Side-chain replacements in a minibinder against a Pseudomonas DUF1795 protein

An exposed strand edge asks for backbone hydrogen bonds, the nonpolar face beside it asks to be covered, and the charged groups around both need water or a partner. This site on a DUF1795 domain-containing protein from Pseudomonas posed all three problems to a 67-residue minibinder, which met it mainly with its first strand and second helix.

Target sequence: MSYTTQELSLQLPTEEVQDGTINILRFPALGTSLVITRGNLGADETLRSHFEEQLGKLAKQLKEMKTGPINDTRVGPAGDIEAVELRNQFIKGTEQVYQFQLGVKPTEGRIMSLSYVKPQPMGEAEANHWESIKRSLVLNGAG

Starting binder: SAPWERIRMRQVDMESGKEAEVDLDVNSEMSNEELARLLEEKFRDKGPRPWHIITVIVLNLKLILNR

The two are predicted to dock like this:
Amino acid sequence: MSYTTQELSLQLPTEEVQDGTINILRFPALGTSLVITRGNLGADETLRSHFEEQLGKLAKQLKEMKTGPINDTRVGPAGDIEAVELRNQFIKGTEQVYQFQLGVKPTEGRIMSLSYVKPQPMGEAEANHWESIKRSLVLNGAG
Amino acid sequence: SAPWERIRMRQVDMESGKEAEVDLDVNSEMSNEELARLLEEKFRDKGPRPWHIITVIVLNLKLILNR
Repeated sequence: MSYTTQELSLQLPTEEVQDGTINILRFPALGTSLVITRGNLGADETLRSHFEEQLGKLAKQLKEMKTGPINDTRVGPAGDIEAVELRNQFIKGTEQVYQFQLGVKPTEGRIMSLSYVKPQPMGEAEANHWESIKRSLVLNGAG
Repeated sequence: SAPWERIRMRQVDMESGKEAEVDLDVNSEMSNEELARLLEEKFRDKGPRPWHIITVIVLNLKLILNR
């Protein structure tokens, strides 16, 4: 299996390799960032139940969390990628966090979480940017 | 005791194209504060470090490590 970053390429053994990289994309013009994380879904776990569990744990750790509903949605240029989305905000220490979240399944048993974050309230410009990101999403297979 | 895991983080400034990559050694028993300090240290010289991103990463790491 070939594995490539900006700095290097490797040939990896034929055994299954799972990429655990956390990607952070900074958008200075809007002051926002996109944080992408990867994980596994358990045998009985869905996108919805994953985020329900996450919110439950966050609520125990964060006293000032506000969250909207977890909504089923579709993303991608053709609108054919099943996803769940939600919005929330919280304060941790001295940090204000506003985020739009999206979960997708790149393959069965795997989840990718996309968190679009800003330290101030998000308005129309940020919402439009987030919508364009969701609409542009393409899943590249067993990745 | 909980196993240590190495997690790679890649940051890209989408305006300049500048990239940074760091590796973290973490385990599920680390507190949120310990993770935040580790992230702060790892990103010290990698450009702007908005604290809200650190918080989001810490919270996601706690979920990943508890699986």

All structures, and the effect of every replacement, were computed rather than measured. Each step was made on the current lead, the best design up to that point.

1. Owing to H52I, the complex was predicted to weaken greatly. Near the start of the binder's second helix, H52 had rested against target V97, V117, K118 and P119. With isoleucine the binder could not be placed reliably, suggesting that a branched hydrocarbon was a poor substitute for the flat, polar ring. The starting design remained the lead.

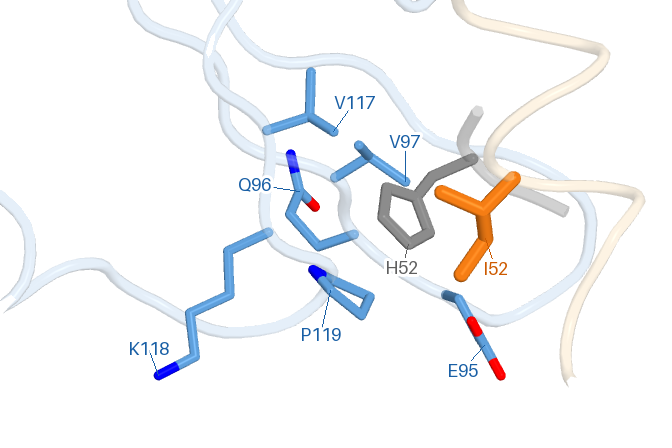
H52I beside target V97, V117, K118 and P119, with the old side chain gray, the new one orange and target residues blue. Only one of the repeated predictions is pictured each time, with dashes for its possible hydrogen bonds; the description keeps to bonds found in a majority of the models.

2. Relative to the current lead, M9V with N32D was predicted to bind far better. On the binder's first strand, methionine had touched target I22, whereas valine, a good strand former, met both I22 and I24. In the first helix, position 32 traded a hydrogen bond to target Q61 for packing and a salt bridge with target K92. Either change might explain the gain, and both were carried forward.

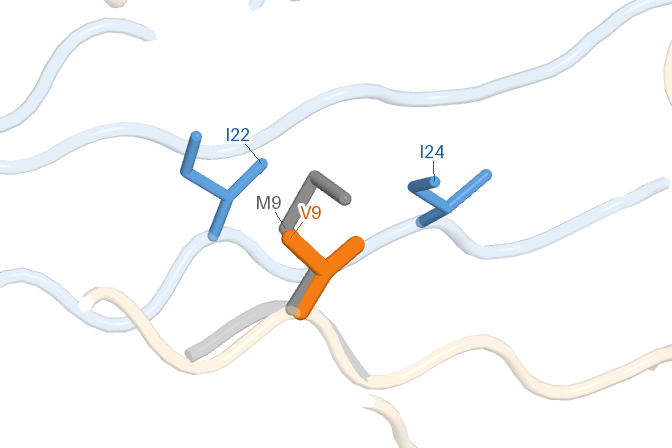
M9V beside target I22 and I24.

3. The I57V variant was built from the current lead, and toward the target it was the stronger predicted binder. Valine, one carbon smaller, preserved the second helix's contact with target I24. Farther away, binder R67 gained a hydrogen bond to the backbone of target N40 and a salt bridge with target E45, perhaps because the helix settled differently. The variant became the lead.

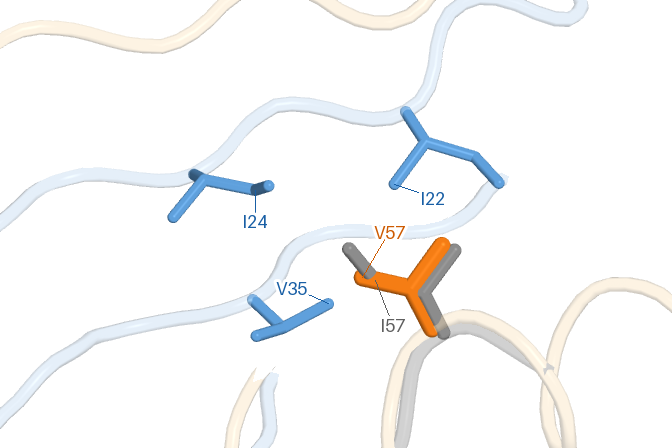
I57V beside target I22, I24 and V35.

4. On this prediction, R8N with T55G would leave binding about the same. Asparagine kept the strand's packing against target T21 and its backbone bond to I22, while glycine in the second helix only grazed target K92, where threonine had packed. New nonpolar contacts from that helix to target V97 and L62 may have offset losses that included the hydrogen bonds of binder R67. Neither replacement was kept.

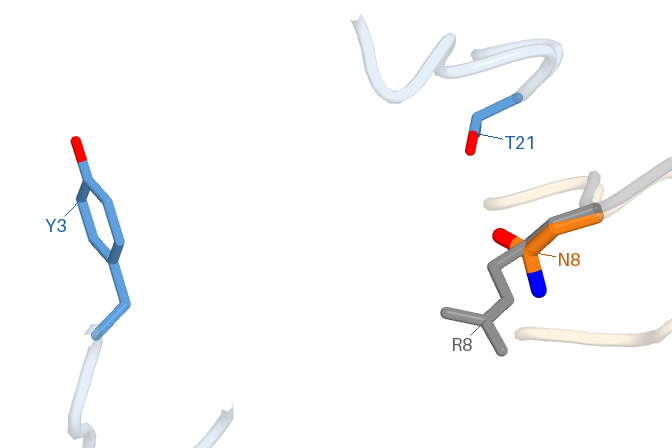
R8N beside target Y3 and T21.

5. Q11M and R67K on the binder left predicted binding level with the current lead. In the strand, methionine lay against target I24 and R26 as glutamine had. At the chain's end, lysine retained the positive charge and arginine's links to target N40, E45 and H50. Nearer the strand, target R26 gained a salt bridge with binder D13 and lost contact with binder P50. The lead was unchanged.

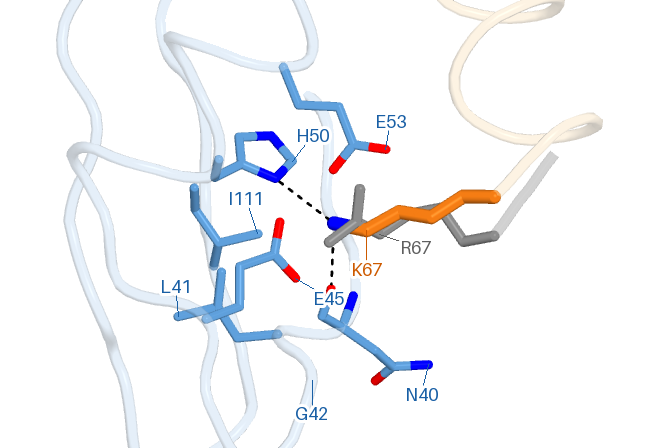
R67K beside target N40, E45 and H50.

6. Owing to V9Y and D32E, the modelled complex weakened sharply, and the pair was set aside. Binder V9 had covered target I22 and I24, and binder D32 had paired with target K92, but the variant found no dependable orientation. Glutamate preserved the charge, so the bulky tyrosine seemed the likelier cause, although the two effects were not separated.

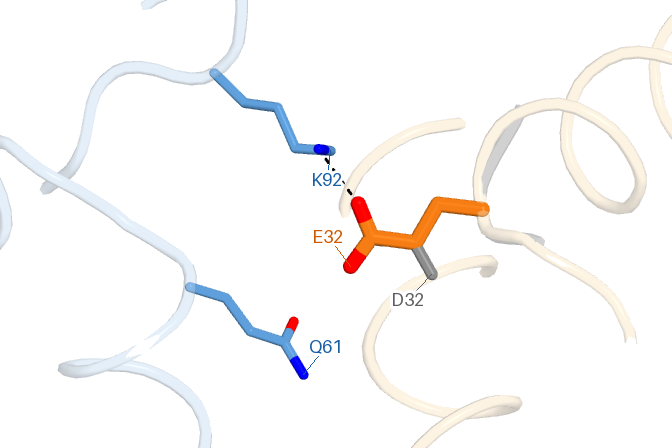
D32E beside target Q61 and K92.

7. Relative to the current lead, Q11I was expected to bind worse, and it was dropped. Isoleucine still reached target I24 and R26 from the strand, but it put a branched hydrocarbon where a flexible amide had been. Binder P50 lost contact with target R26, though the same loss had accompanied an unchanged outcome in step 5.

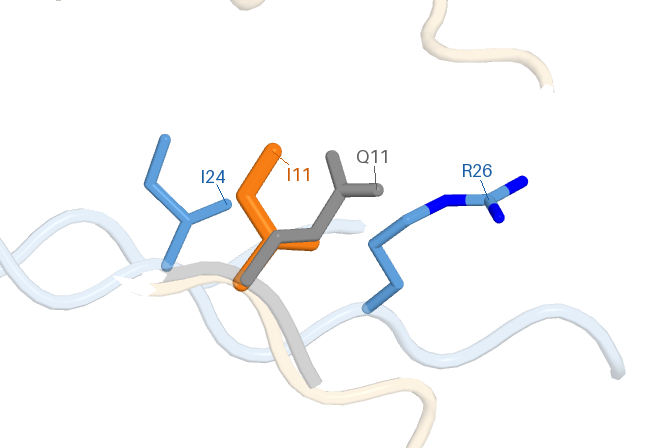
Q11I beside target I24 and R26.

8. The R10Y variant, built from the current lead, was by far the weaker predicted binder and was not kept. The strand's backbone bonds to target I22 and I24 survived the exchange of a flexible cation for an aromatic ring. The losses lay elsewhere: binder P48 and P50 parted from target R26, and binder L59 from target K92, hinting at a wider shift in fit.

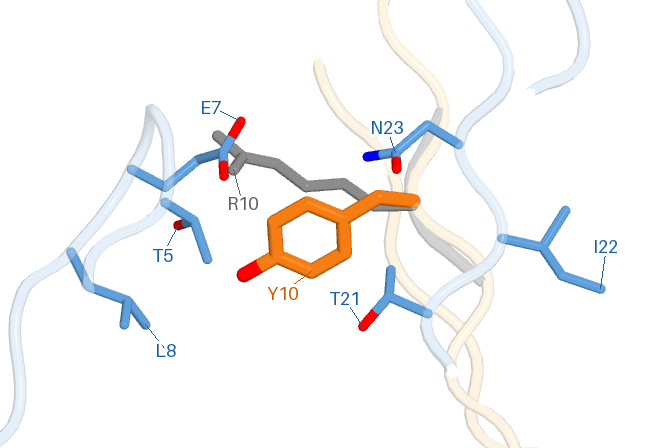
R10Y beside target E7, T21, I22 and N23.

9. On this prediction, R10W would make binding weaker, so arginine stayed. The backbone bonds again held, but binder R67 lost its polar links to target N40, E45 and H50. Since the larger tryptophan cost less than tyrosine, size alone was a poor explanation. Arginine's charge or flexibility may have mattered, although its own contacts did not show how.

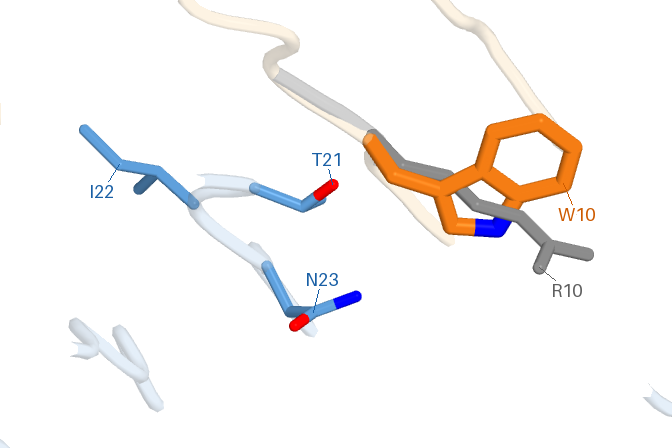
R10W beside target T21, I22 and N23.

10. T55D and L63Y on the binder sent predicted binding far below that of the current lead. In the second helix, aspartate still lay against target K92, with no salt bridge, and tyrosine added target K57 to leucine's contact with Q54. Binder R10 gained a salt bridge to target E7, while binder P48 lost its backbone bond to target R26. These contacts did not readily explain so large a decline, and both replacements were discarded.

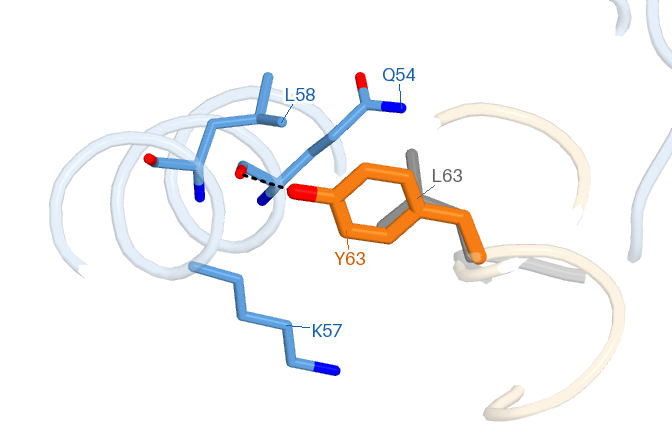
L63Y beside target Q54, K57 and L58.

11. Owing to D13R and M14H, the computed complex became much weaker, with no trustworthy arrangement. Where the binder's strand ran into a loop, D13 had touched target P28, and M14 had lain across target L25, R26 and F27 while bonding to the R26 backbone. A positive charge near target R26, the loss of methionine's nonpolar surface, or both could have been responsible. The lead stood.

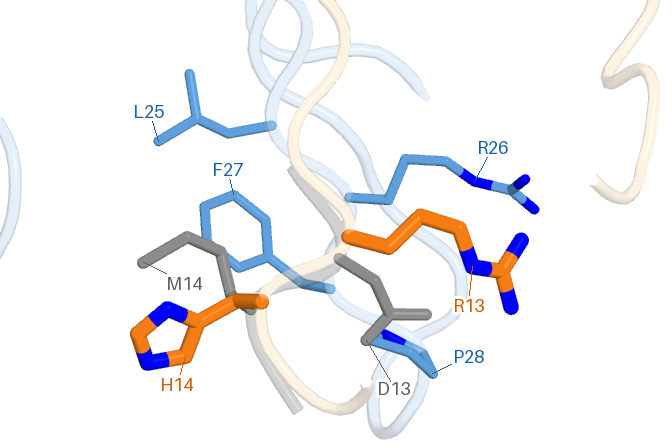
D13R and M14H beside target L25, R26, F27 and P28.

12. Relative to the current lead, V9Y with N66Y was predicted to bind far worse, and its placement was uncertain. Binder N66, at the end of the second helix, had only brushed target K57, whereas V9 had sat against target I22 and I24. A second collapse involving V9Y pointed toward crowding on the strand without proving it. Neither replacement was retained.

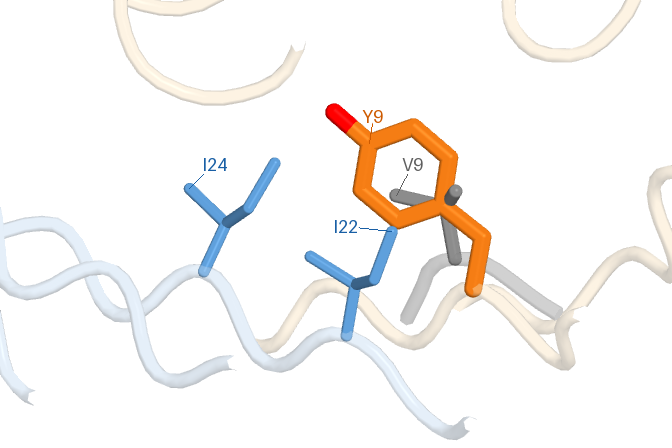
V9Y beside target I22 and I24.

13. The Q11L variant was made from the current lead and was much the weaker binder as modelled. Leucine kept glutamine's contacts with target I24 and R26, but binder P50 left target R26 and binder L59 left target K92. Both branched replacements had now fared poorly, while methionine had been tolerated alongside R67K, suggesting that an unbranched shape mattered more than polarity. Glutamine stayed.

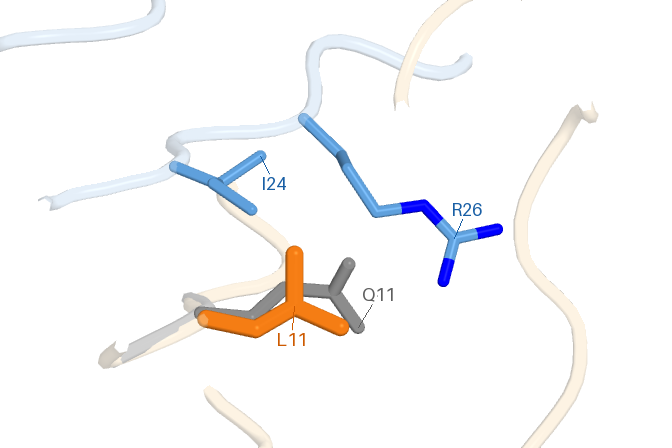
Q11L beside target I24 and R26.

14. On this prediction, W51P would make binding stronger. Proline touched target E95 as tryptophan had, and its constrained backbone, often favorable in a helix's first turn, may have steadied the second helix. Binder V56 gained target V97, and binder P48 exchanged its hydrogen bond to target R26 for packing. Although binder V9 lost target I22 and binder I53 lost target R26, the variant became the lead.

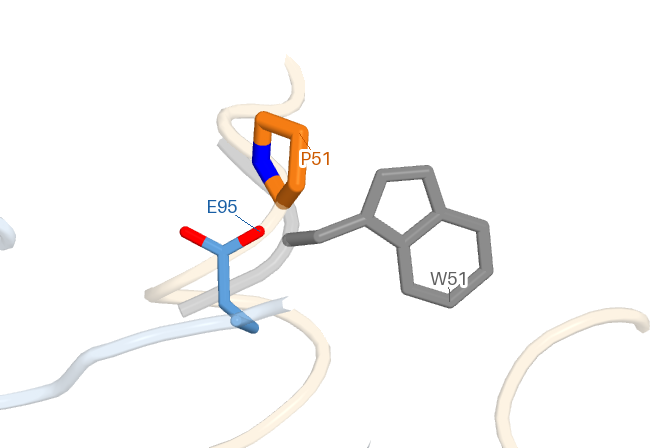
W51P beside target E95.

15. N60Q on the binder left predicted binding essentially flat against the current lead. The longer amide, midway along the second helix, kept its packing with target T37 and added a hydrogen bond to it, while binder Q11 bonded to target R26. Such bonds may merely have replaced bonds to water. The replacement was not adopted.

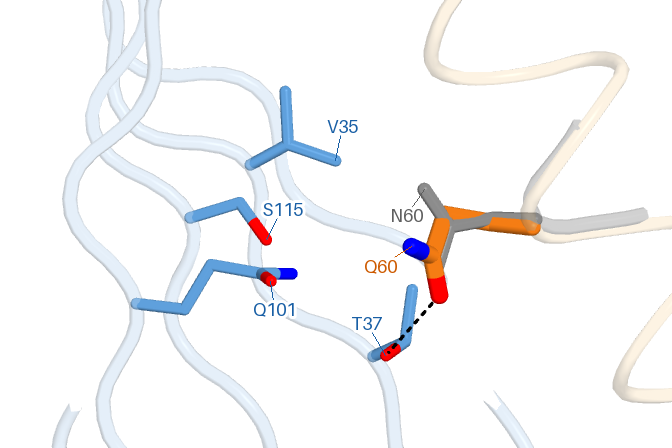
N60Q beside target V35, T37, Q101 and S115.

16. Owing to V9S and E15N, the complex was expected to weaken severely, and no convincing binding mode emerged. Binder V9 had covered target I24, and E15, in the loop beyond the strand, had touched target P28. Serine offered less nonpolar surface and asparagine removed a charge, but their shares of the loss were unknown. The pair was rejected.

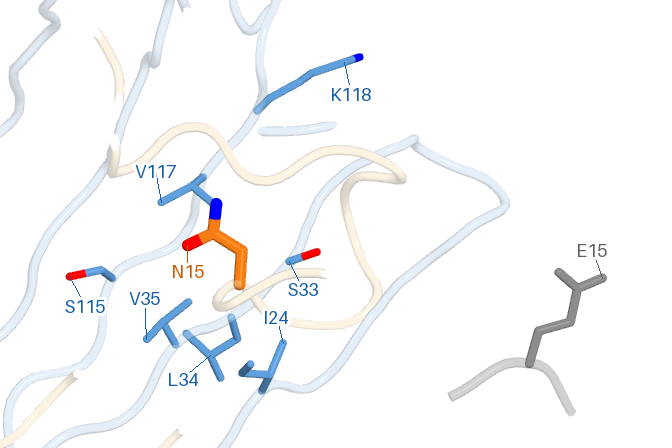
E15N, with the variant laid onto the earlier design's pose, shown with target I24, S33, V35 and V117.

17. Relative to the current lead, P48E with N60S was computed to bind far worse, and neither was kept. In the loop before the second helix, proline had rested on target R26, whereas glutamate found no lasting partner despite its complementary charge. Serine still touched target T37 and added a hydrogen bond. Binder H52 lost target K118 and P119, and binder I53 traded target I24 for V117, suggesting that the helix had shifted under one or both replacements.

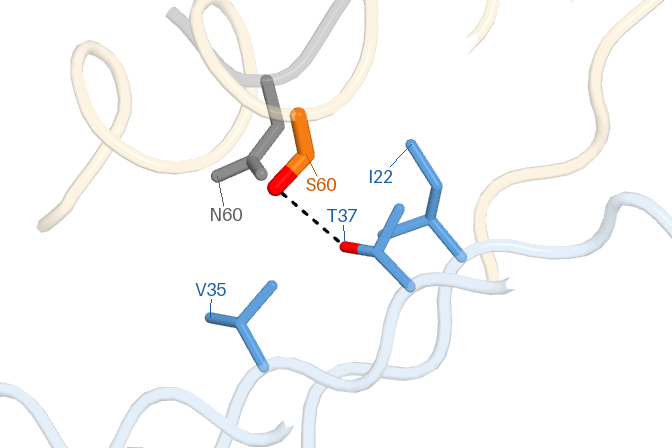
N60S beside target I22, V35 and T37.

The best design was the lead from step 14, carrying M9V, N32D, W51P and I57V. It was predicted to bind far better than the start, with a confidently modelled interface.

Final binder: SAPWERIRVRQVDMESGKEAEVDLDVNSEMSDEELARLLEEKFRDKGPRPPHIITVVVLNLKLILNR

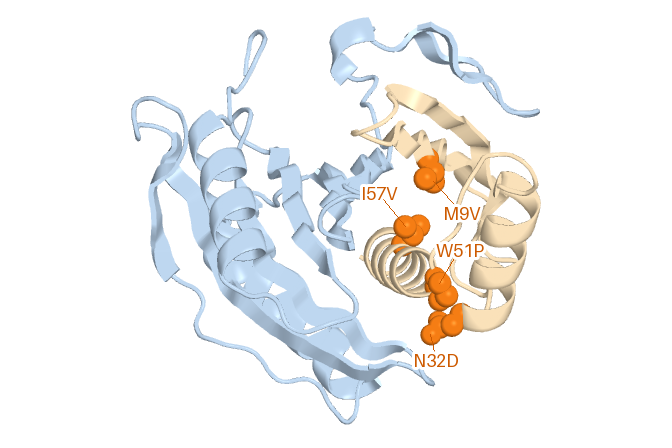
The whole final complex, with the target pale blue, the binder pale orange and the side chains that differ from the start as orange spheres.

The predictions favored a binder that paired its backbone at positions 8, 10, 12 and 14 with target I22, I24 and R26. Along that stretch they preferred arginine to an aromatic ring at 10, and an unbranched side chain at 11. Paired replacements further suggested a compact nonpolar residue at 9, an acid at 13 near target R26, methionine at 14, and aspartate at 32 facing target K92.

In the binder's second helix they favored proline at 51, histidine at 52 against target K118 and P119, and valine at 57 over target I24, with binder I53, V56, L59 and L63 supplying further nonpolar cover. They argued against isoleucine at 52 and, less certainly because these came in pairs, against tyrosine or serine at 9, acids at 48 and 55, and tyrosine at 63. Extra hydrogen bonds alone brought no predicted gain.